The target is a DUF4431 domain-containing protein from Neisseriaceae.

Target sequence: MKRLLALLFLCVSLPALAYEYKYGEWVAFTGKLQTMRGGWMAIVLDKPITVVPKPGDDDGIDTPETGVRIMQLAMSSPEHFRQYRQFKGRMARVQCETLFHSHTAHHQTPVLCSVARISAPDRP

Starting nanobody, numbered sequentially along the chain: QVQLQESGGGLVQAGGSLRLSCAASGNISNIDLMGWYRQAPGKEREFVAGIIGRSKMYADSVKGRFTISRDNAKNTVYLQMNSLKPEDTAVYYCAALDAVTMFFYWGQGTQVTVSS

Predicted starting complex, target first:
């Protein structure tokens, strides 16, 4: 009786290095613009992100945030409200002037985006 | 309802220093994030530095050279700018976020010019 040695091909996939976004970063996201219960404006991401302090900025105040899927938007001009309405309920590209950590009860998400621009999403 | 008044801009040679101030007045009870943005002619406004509570954030281009601070008794934020470069030439705007509306108030800006 010949014993078949099943060679288990162990596909060891190395985890892809997840990019860590930084508080204070100029960065854009594509996601669904959604007005949440209570009337606050948000971008909803397809994939969660991690946001951390920049090297040398970590003093234990703005803690790392993992699994960030929703960011409340802070608007910098009347045009941003018009742009938001144009894409509300749909995918859009949001350029953030910065990302910042929540600090008050009015901050609805752990990480917020101060908006520079809202535009059509990039096409695949 | 919120007024922001910048001061301290001017002309300085490269390698020099300036200190910007921004005094907030009016209905400031909902102001949480305050910061500095800058805009050079023909360019987009960019974030420079922000402060909220004890948290401080800096753009990479200024980190190590600029320091933001806040005097809560005076409702004033400061930007200490050291080792200035010609690339720092811009109008500097103070900004304050109203946390209830999630809308920024802006100062009128102060010119910073760094000559080589």
């Amino acid at each position: 009786m010949k014993r078949l040695l099943a060679l288990l091909f162990l596909c060891v996939s190395l985890p892809a290095l997840a990019y860590e976004y930084k508080y204070g970063e100029w960065v854009a996201f594509t996601g669904k613009l959604q007005t949440m219960r209570g009337g606050w404006m948000a971008i909803v991401l397809d994939k969660p992100i991690t946001v951390v302090p920049k090297p040398g900025d970590d003093d234990g105040i703005d803690t790392p945030e993992t699994g960030v899927r929703i960011m409340q938007l802070a608007m910098s001009s009347p045009e941003h409200f018009r742009q938001y309405r144009q894409f509300k309920g749909r995918m859009a590209r949001v350029q953030c002037e910065t990302l910042f950590h929540s600090h008050t009860a009015h901050h609805q998400t752990p990480v917020l985006c101060s908006v520079a621009r809202i535009s059509a999403p990039d096409r695949p | 309802q919120v007024q922001l008044q910048e001061s301290g801009g001017g002309l300085v040679q490269a390698g020099g220093s300036l200190r910007l101030s921004c005094a907030a007045s009016g209905n400031i009870s909902n102001i949480d994030l305050m910061g500095w943005y800058r805009q050079a002619p023909g360019k987009e406004r960019e974030f420079v530095a922000g402060i909220i509570g004890r948290s401080k954030m800096y753009a990479d281009s200024v980190k190590g050279r600029f320091t933001i601070s806040r005097d809560n008794a005076k409702n004033t934020v400061y930007l200490q700018m050291n080792s200035l470069k010609p690339e720092d030439t811009a109008v500097y705007y103070c900004a304050a976020l109203d946390a209830v509306t999630m809308f920024f108030y802006w100062g009128q800006g102060t010119q910073v010019t760094v000559s080589s």

The structures and binding effects described here were all computed, and none was observed in an experiment.

## Phe103Leu

The first mutant, Phe103Leu in CDR3, was predicted to stabilize the complex. The phenylalanine had lain against the target's Met75, Ser76, Ser77, Pro78 and Phe81, and leucine reached all of these except Ser76. Next door, the binder's Met102 lost touch with target His107. The contacts alone do not explain the gain, though a smaller, nonaromatic side chain may have fitted this largely hydrophobic patch more comfortably. The mutant became the working design.

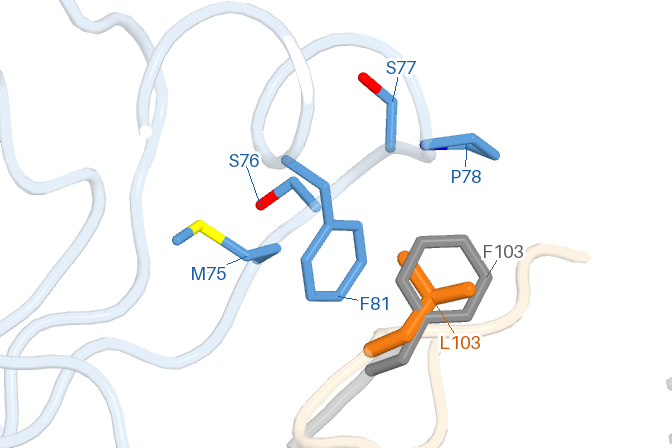
Phe103Leu beside target Met75, Ser76, Ser77, Pro78 and Phe81, with the old side chain in gray, the new one in orange and target residues in blue. Here and below, any dashes link polar atoms that lie close in one sampled model; only those that persist from model to model count as bonds in the text.

## Leu103Trp

Leu103Trp, at the same position, was predicted to diminish binding sharply. Tryptophan still met the target's Ser77, Pro78 and Phe81 but no longer reached Met75, while the binder's Trp106 gained side-chain contact with target Ser76. Taken with the phenylalanine result, this suggested that large, rigid rings suit the patch less well than leucine does. Leu103 stayed.

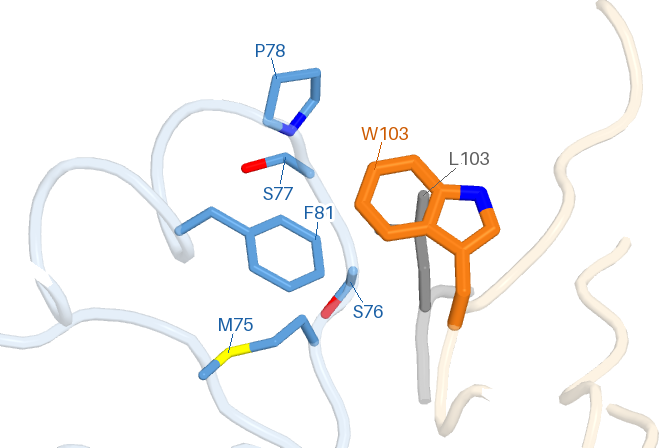
Leu103Trp with target Met75, Ser76, Ser77, Pro78 and Phe81.

## Phe104Thr

Swapping CDR3's Phe104 for threonine left predicted binding essentially unchanged. The backbone hydrogen bond between this position and target Met75 survived. The ring's contacts with target Ser76 and Ser114 disappeared, as did the contact between the binder's Leu103 and Met75, but the threonine added a hydrogen bond to the Met75 backbone. That bond may have offset the lost packing. The working design kept Phe104.

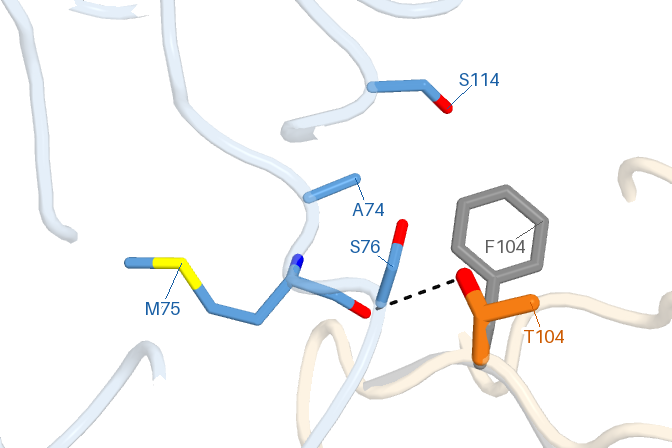
Phe104Thr with target Ala74, Met75, Ser76 and Ser114.

## Arg54Trp

In CDR2, Arg54Trp was predicted to destabilize the complex severely. Arginine had only grazed target Ile61, and the mutant could not be placed reliably on the target, so its contacts offered no explanation. Ile61 lies in a loop rich in aspartates, where a flexible, positively charged side chain is plausibly more at home than a bulky indole. The swap was dropped.

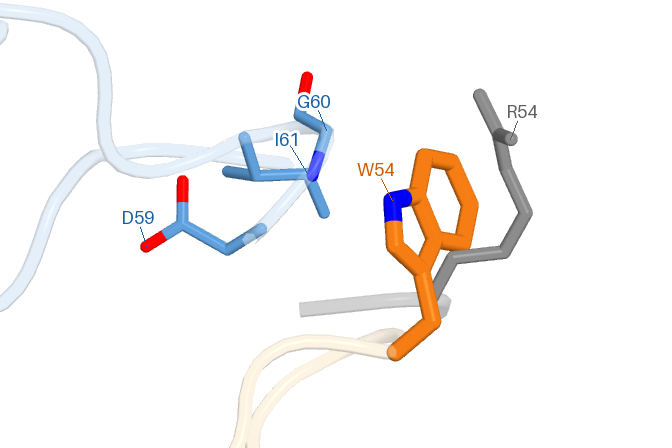
Arg54Trp near target Asp59, Gly60 and Ile61.

## Ser55Glu

One residue further along CDR2, Ser55Glu was predicted to diminish binding greatly. The serine had been hydrogen-bonded to target Asp62, whereas the glutamate mutant had no trustworthy binding pose. Replacing a small hydrogen-bond donor with a longer, negative side chain probably removed that bond and set like charges against each other. Ser55 was retained.

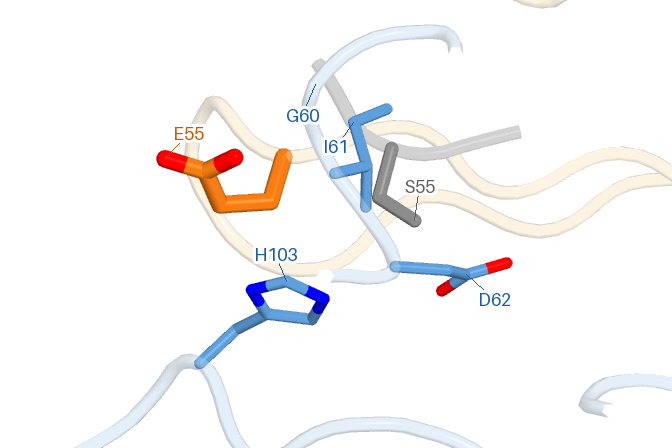
Ser55Glu with target Gly60, Ile61, Asp62 and His103.

## Thr101Val

The CDR3 swap Thr101Val was predicted to boost binding. Both threonine and valine made only glancing contact with target Phe81, so the contacts do not account for the improvement. The two residues have nearly the same shape, and exchanging a hydroxyl for a methyl group may have suited the neighborhood of an aromatic ring. Val101 joined Leu103 in the working design.

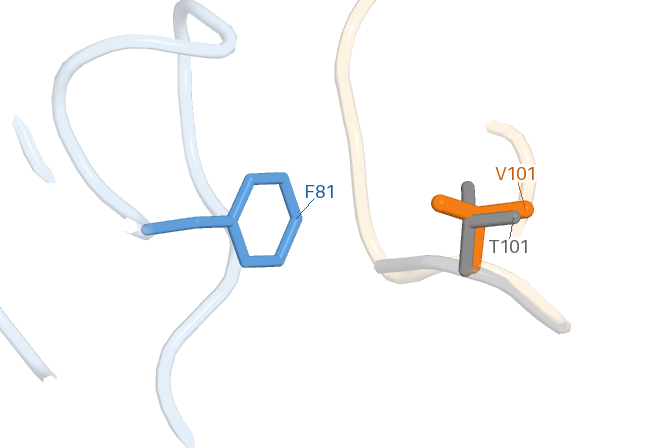
Thr101Val beside target Phe81.

## Leu97Val

With Leu97Val, also in CDR3, the prediction was a strongly destabilized complex. Leucine had rested against the target's Ala74 and Phe100, and no dependable pose emerged for the mutant. Valine is just as nonpolar in character but is shorter and branches closer to the backbone, so it may have been unable to span this hydrophobic surface. The working design kept its leucine.

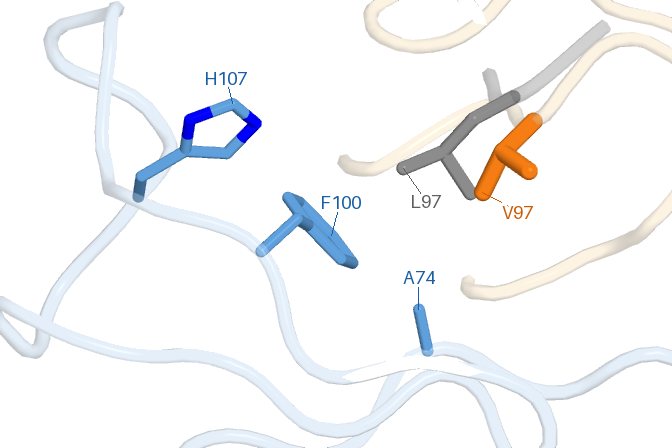
Leu97Val laid onto the earlier design's pose, with target Ala74, Phe100 and His107.

## Arg54Lys

Arg54Lys was predicted to make little difference to binding. In the current working design the arginine lay against target Ile61, and lysine only brushed it. Set beside the tryptophan mutant, this suggested that close contact with Ile61 mattered less than having a flexible, positive side chain near the acidic loop. With nothing gained, Arg54 remained.

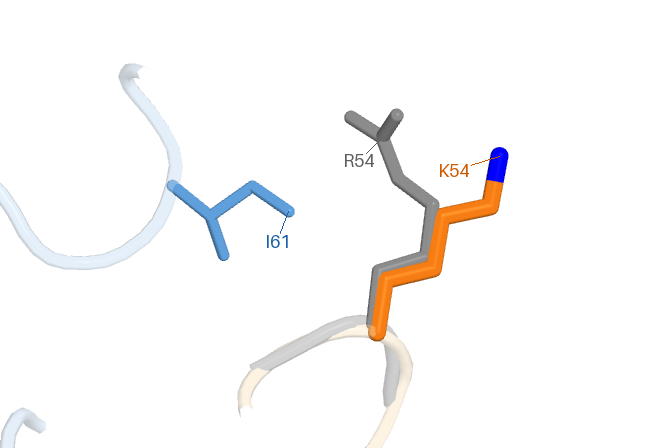
Arg54Lys beside target Ile61.

## Asp32His

In CDR1, Asp32His was predicted to diminish binding. The aspartate had rested against target Thr104 and formed hydrogen bonds with both Thr104 and target His107. Histidine preserved the contact with Thr104 but neither bond. Although polar, its ring apparently could not stand in for the carboxylate, and the swap was not carried forward.

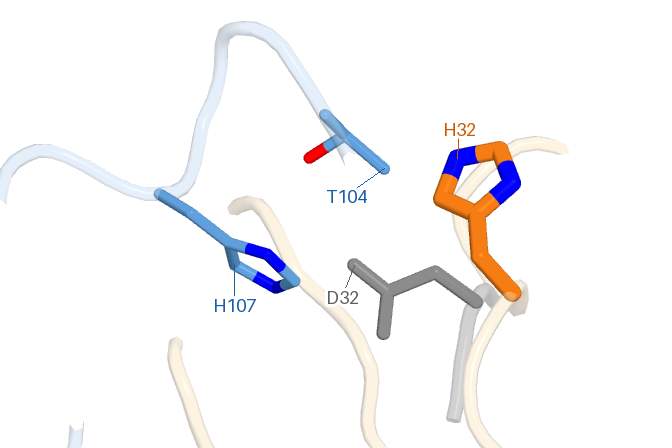
Asp32His with target Thr104 and His107.

## Phe104Asp

A large loss of stability was predicted for the complex with Phe104Asp. Phenylalanine had paired its backbone with target Met75 and laid its ring against target Ser76 and Ser114, while the mutant's position on the target was uncertain. Since threonine had been tolerated here, losing the ring was unlikely to be the whole cause. More probably, a negative charge was costly so close to the paired backbones, where it would be partly shielded from water. Phe104 stayed.

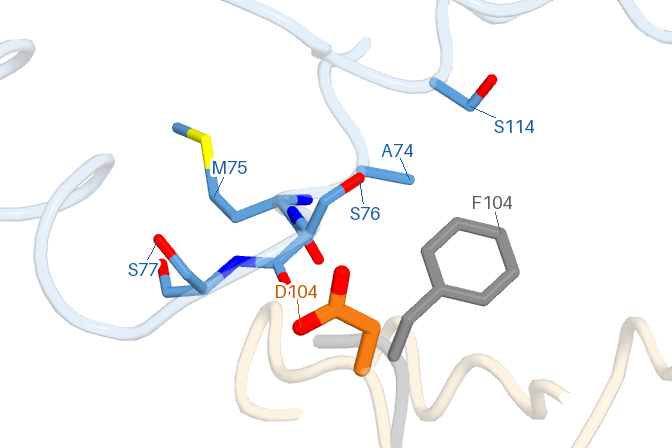
Phe104Asp laid onto the earlier design's pose, with target Ala74, Met75, Ser76, Ser77 and Ser114.

## Asp32Gly

Back in CDR1, Asp32Gly was predicted to destabilize the complex markedly. The hydrogen bonds to target Thr104 and His107 vanished along with the packing against Thr104, leaving glycine with no consistent target contact. Losing that packing, perhaps together with a looser loop, could explain why the penalty exceeded that for histidine. The mutant was set aside.

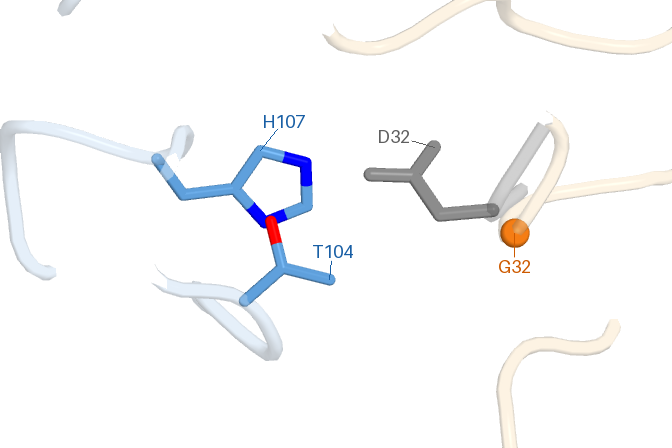
Asp32Gly with target Thr104 and His107.

## Asp32Thr

Threonine at this position, Asp32Thr, was predicted to diminish binding. It still touched target Thr104, but its hydroxyl reproduced neither of the aspartate's hydrogen bonds, to Thr104 or to target His107. Being small and polar was seemingly not enough, and the working design was unchanged.

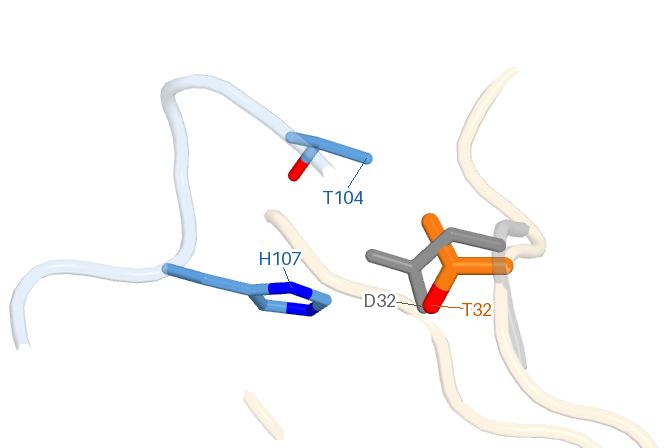
Asp32Thr beside target Thr104 and His107.

## Asp32Glu

The swap Asp32Glu was predicted to destabilize the complex. Glutamate retained both the packing and the hydrogen bond with target Thr104, but lost the bond to target His107. Because the charge was the same, the result pointed to geometry: the extra methylene probably carried the carboxylate out of position for His107. Asp32 was kept.

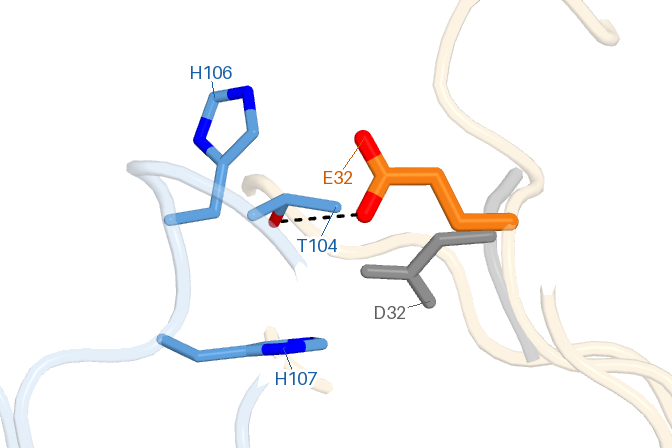
Asp32Glu with target Thr104, His106 and His107.

## Ser55Thr

In CDR2, Ser55Thr was predicted to diminish binding substantially. The working design's serine was hydrogen-bonded to target Asp62 and sat against target His103. Threonine kept the bond and pressed against Asp62, but lost His103. The hydrogen bond alone was therefore insufficient, and the added methyl group may have crowded a tight site, as glutamate may also have done. The serine stayed.

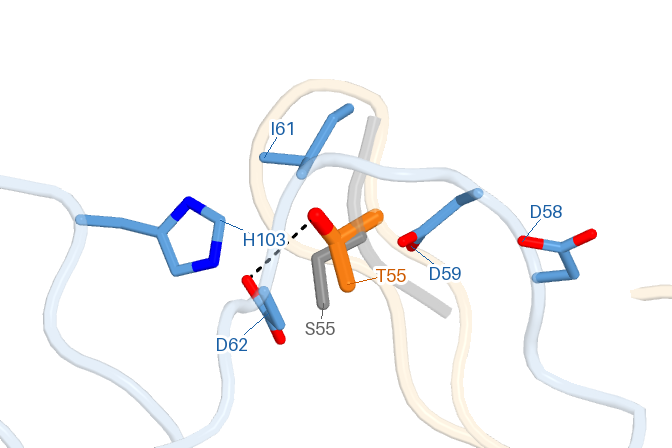
Ser55Thr with target Asp58, Asp59, Ile61, Asp62 and His103.

## Leu97His

For Leu97His in CDR3, the complex was predicted to be heavily destabilized. Where leucine had covered the target's Ala74 and Phe100, histidine gave no reliable bound arrangement. A flat, polar ring was presumably a poor match for these nonpolar side chains. Together with the valine result, this suggested that the position needed both leucine's reach and its hydrophobicity. The swap was not adopted.

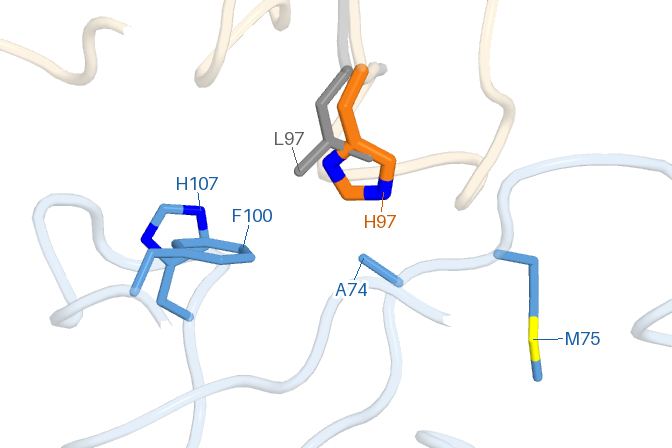
Leu97His laid onto the earlier design's pose, with target Ala74, Met75, Phe100 and His107.

## Asp32Phe

Asp32Phe in CDR1 was predicted to diminish binding. The ring leaned on target Thr104 but could not make the aspartate's hydrogen bonds to that residue and target His107. As with histidine and threonine, contact with Thr104 appeared to limit the damage without replacing the polar interactions. The working design retained Asp32.

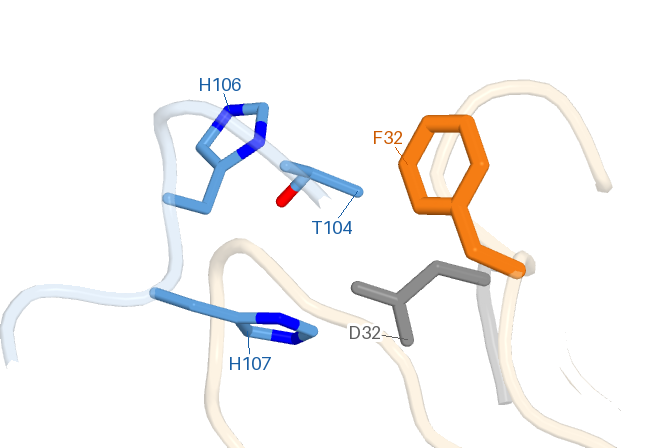
Asp32Phe with target Thr104, His106 and His107.

## What the predictions favor

The best design carried Phe103Leu and Thr101Val. It was predicted to bind far better than the starting nanobody, with a confidently modelled interface.

Final sequence: QVQLQESGGGLVQAGGSLRLSCAASGNISNIDLMGWYRQAPGKEREFVAGIIGRSKMYADSVKGRFTISRDNAKNTVYLQMNSLKPEDTAVYYCAALDAVVMLFYWGQGTQVTVSS

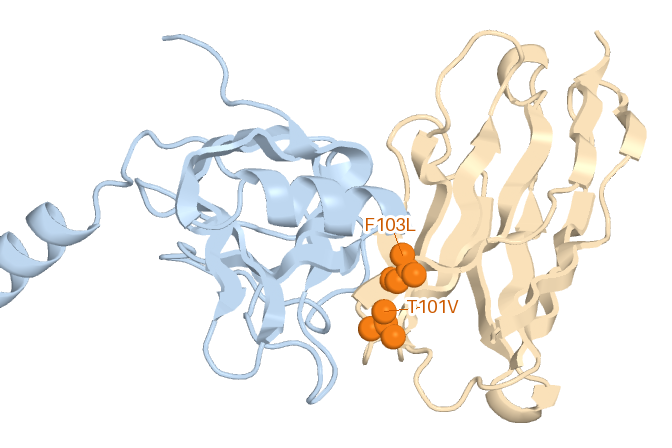
The whole final complex, with the target in pale blue, the binder in pale orange and the side chains that differ from the start as orange spheres.

Along CDR3, the predictions favor medium-sized aliphatic side chains: Leu97 against target Ala74 and Phe100, Leu103 against target Met75, Ser77 and Phe81, and Val101 near that same Phe81. They disfavor valine or histidine at binder position 97 and aromatic rings, especially tryptophan, at 103. The binder's Met102 and Phe104 hold target Met75 through backbone hydrogen bonds, and position 104 accepts phenylalanine or threonine but not aspartate.

At the polar sites, the predictions favor a precise fit. Binder position 32 wants aspartate, the only residue tried that bonded to both target Thr104 and His107, and glycine is especially costly there. Position 55 wants serine beside target Asp62 and His103, with no added bulk or negative charge. Position 54 accepts arginine or lysine near the acidic loop, but not tryptophan.

The modelled interface also rests on binder residues that were never varied, including Leu33 and Met57 against target Phe100, and salt bridges from Glu44, Asp60 and Lys63 to the target's Arg117, Lys54 and Asp57, respectively. Their chemistry complements the target, but their tolerance for change remains untested.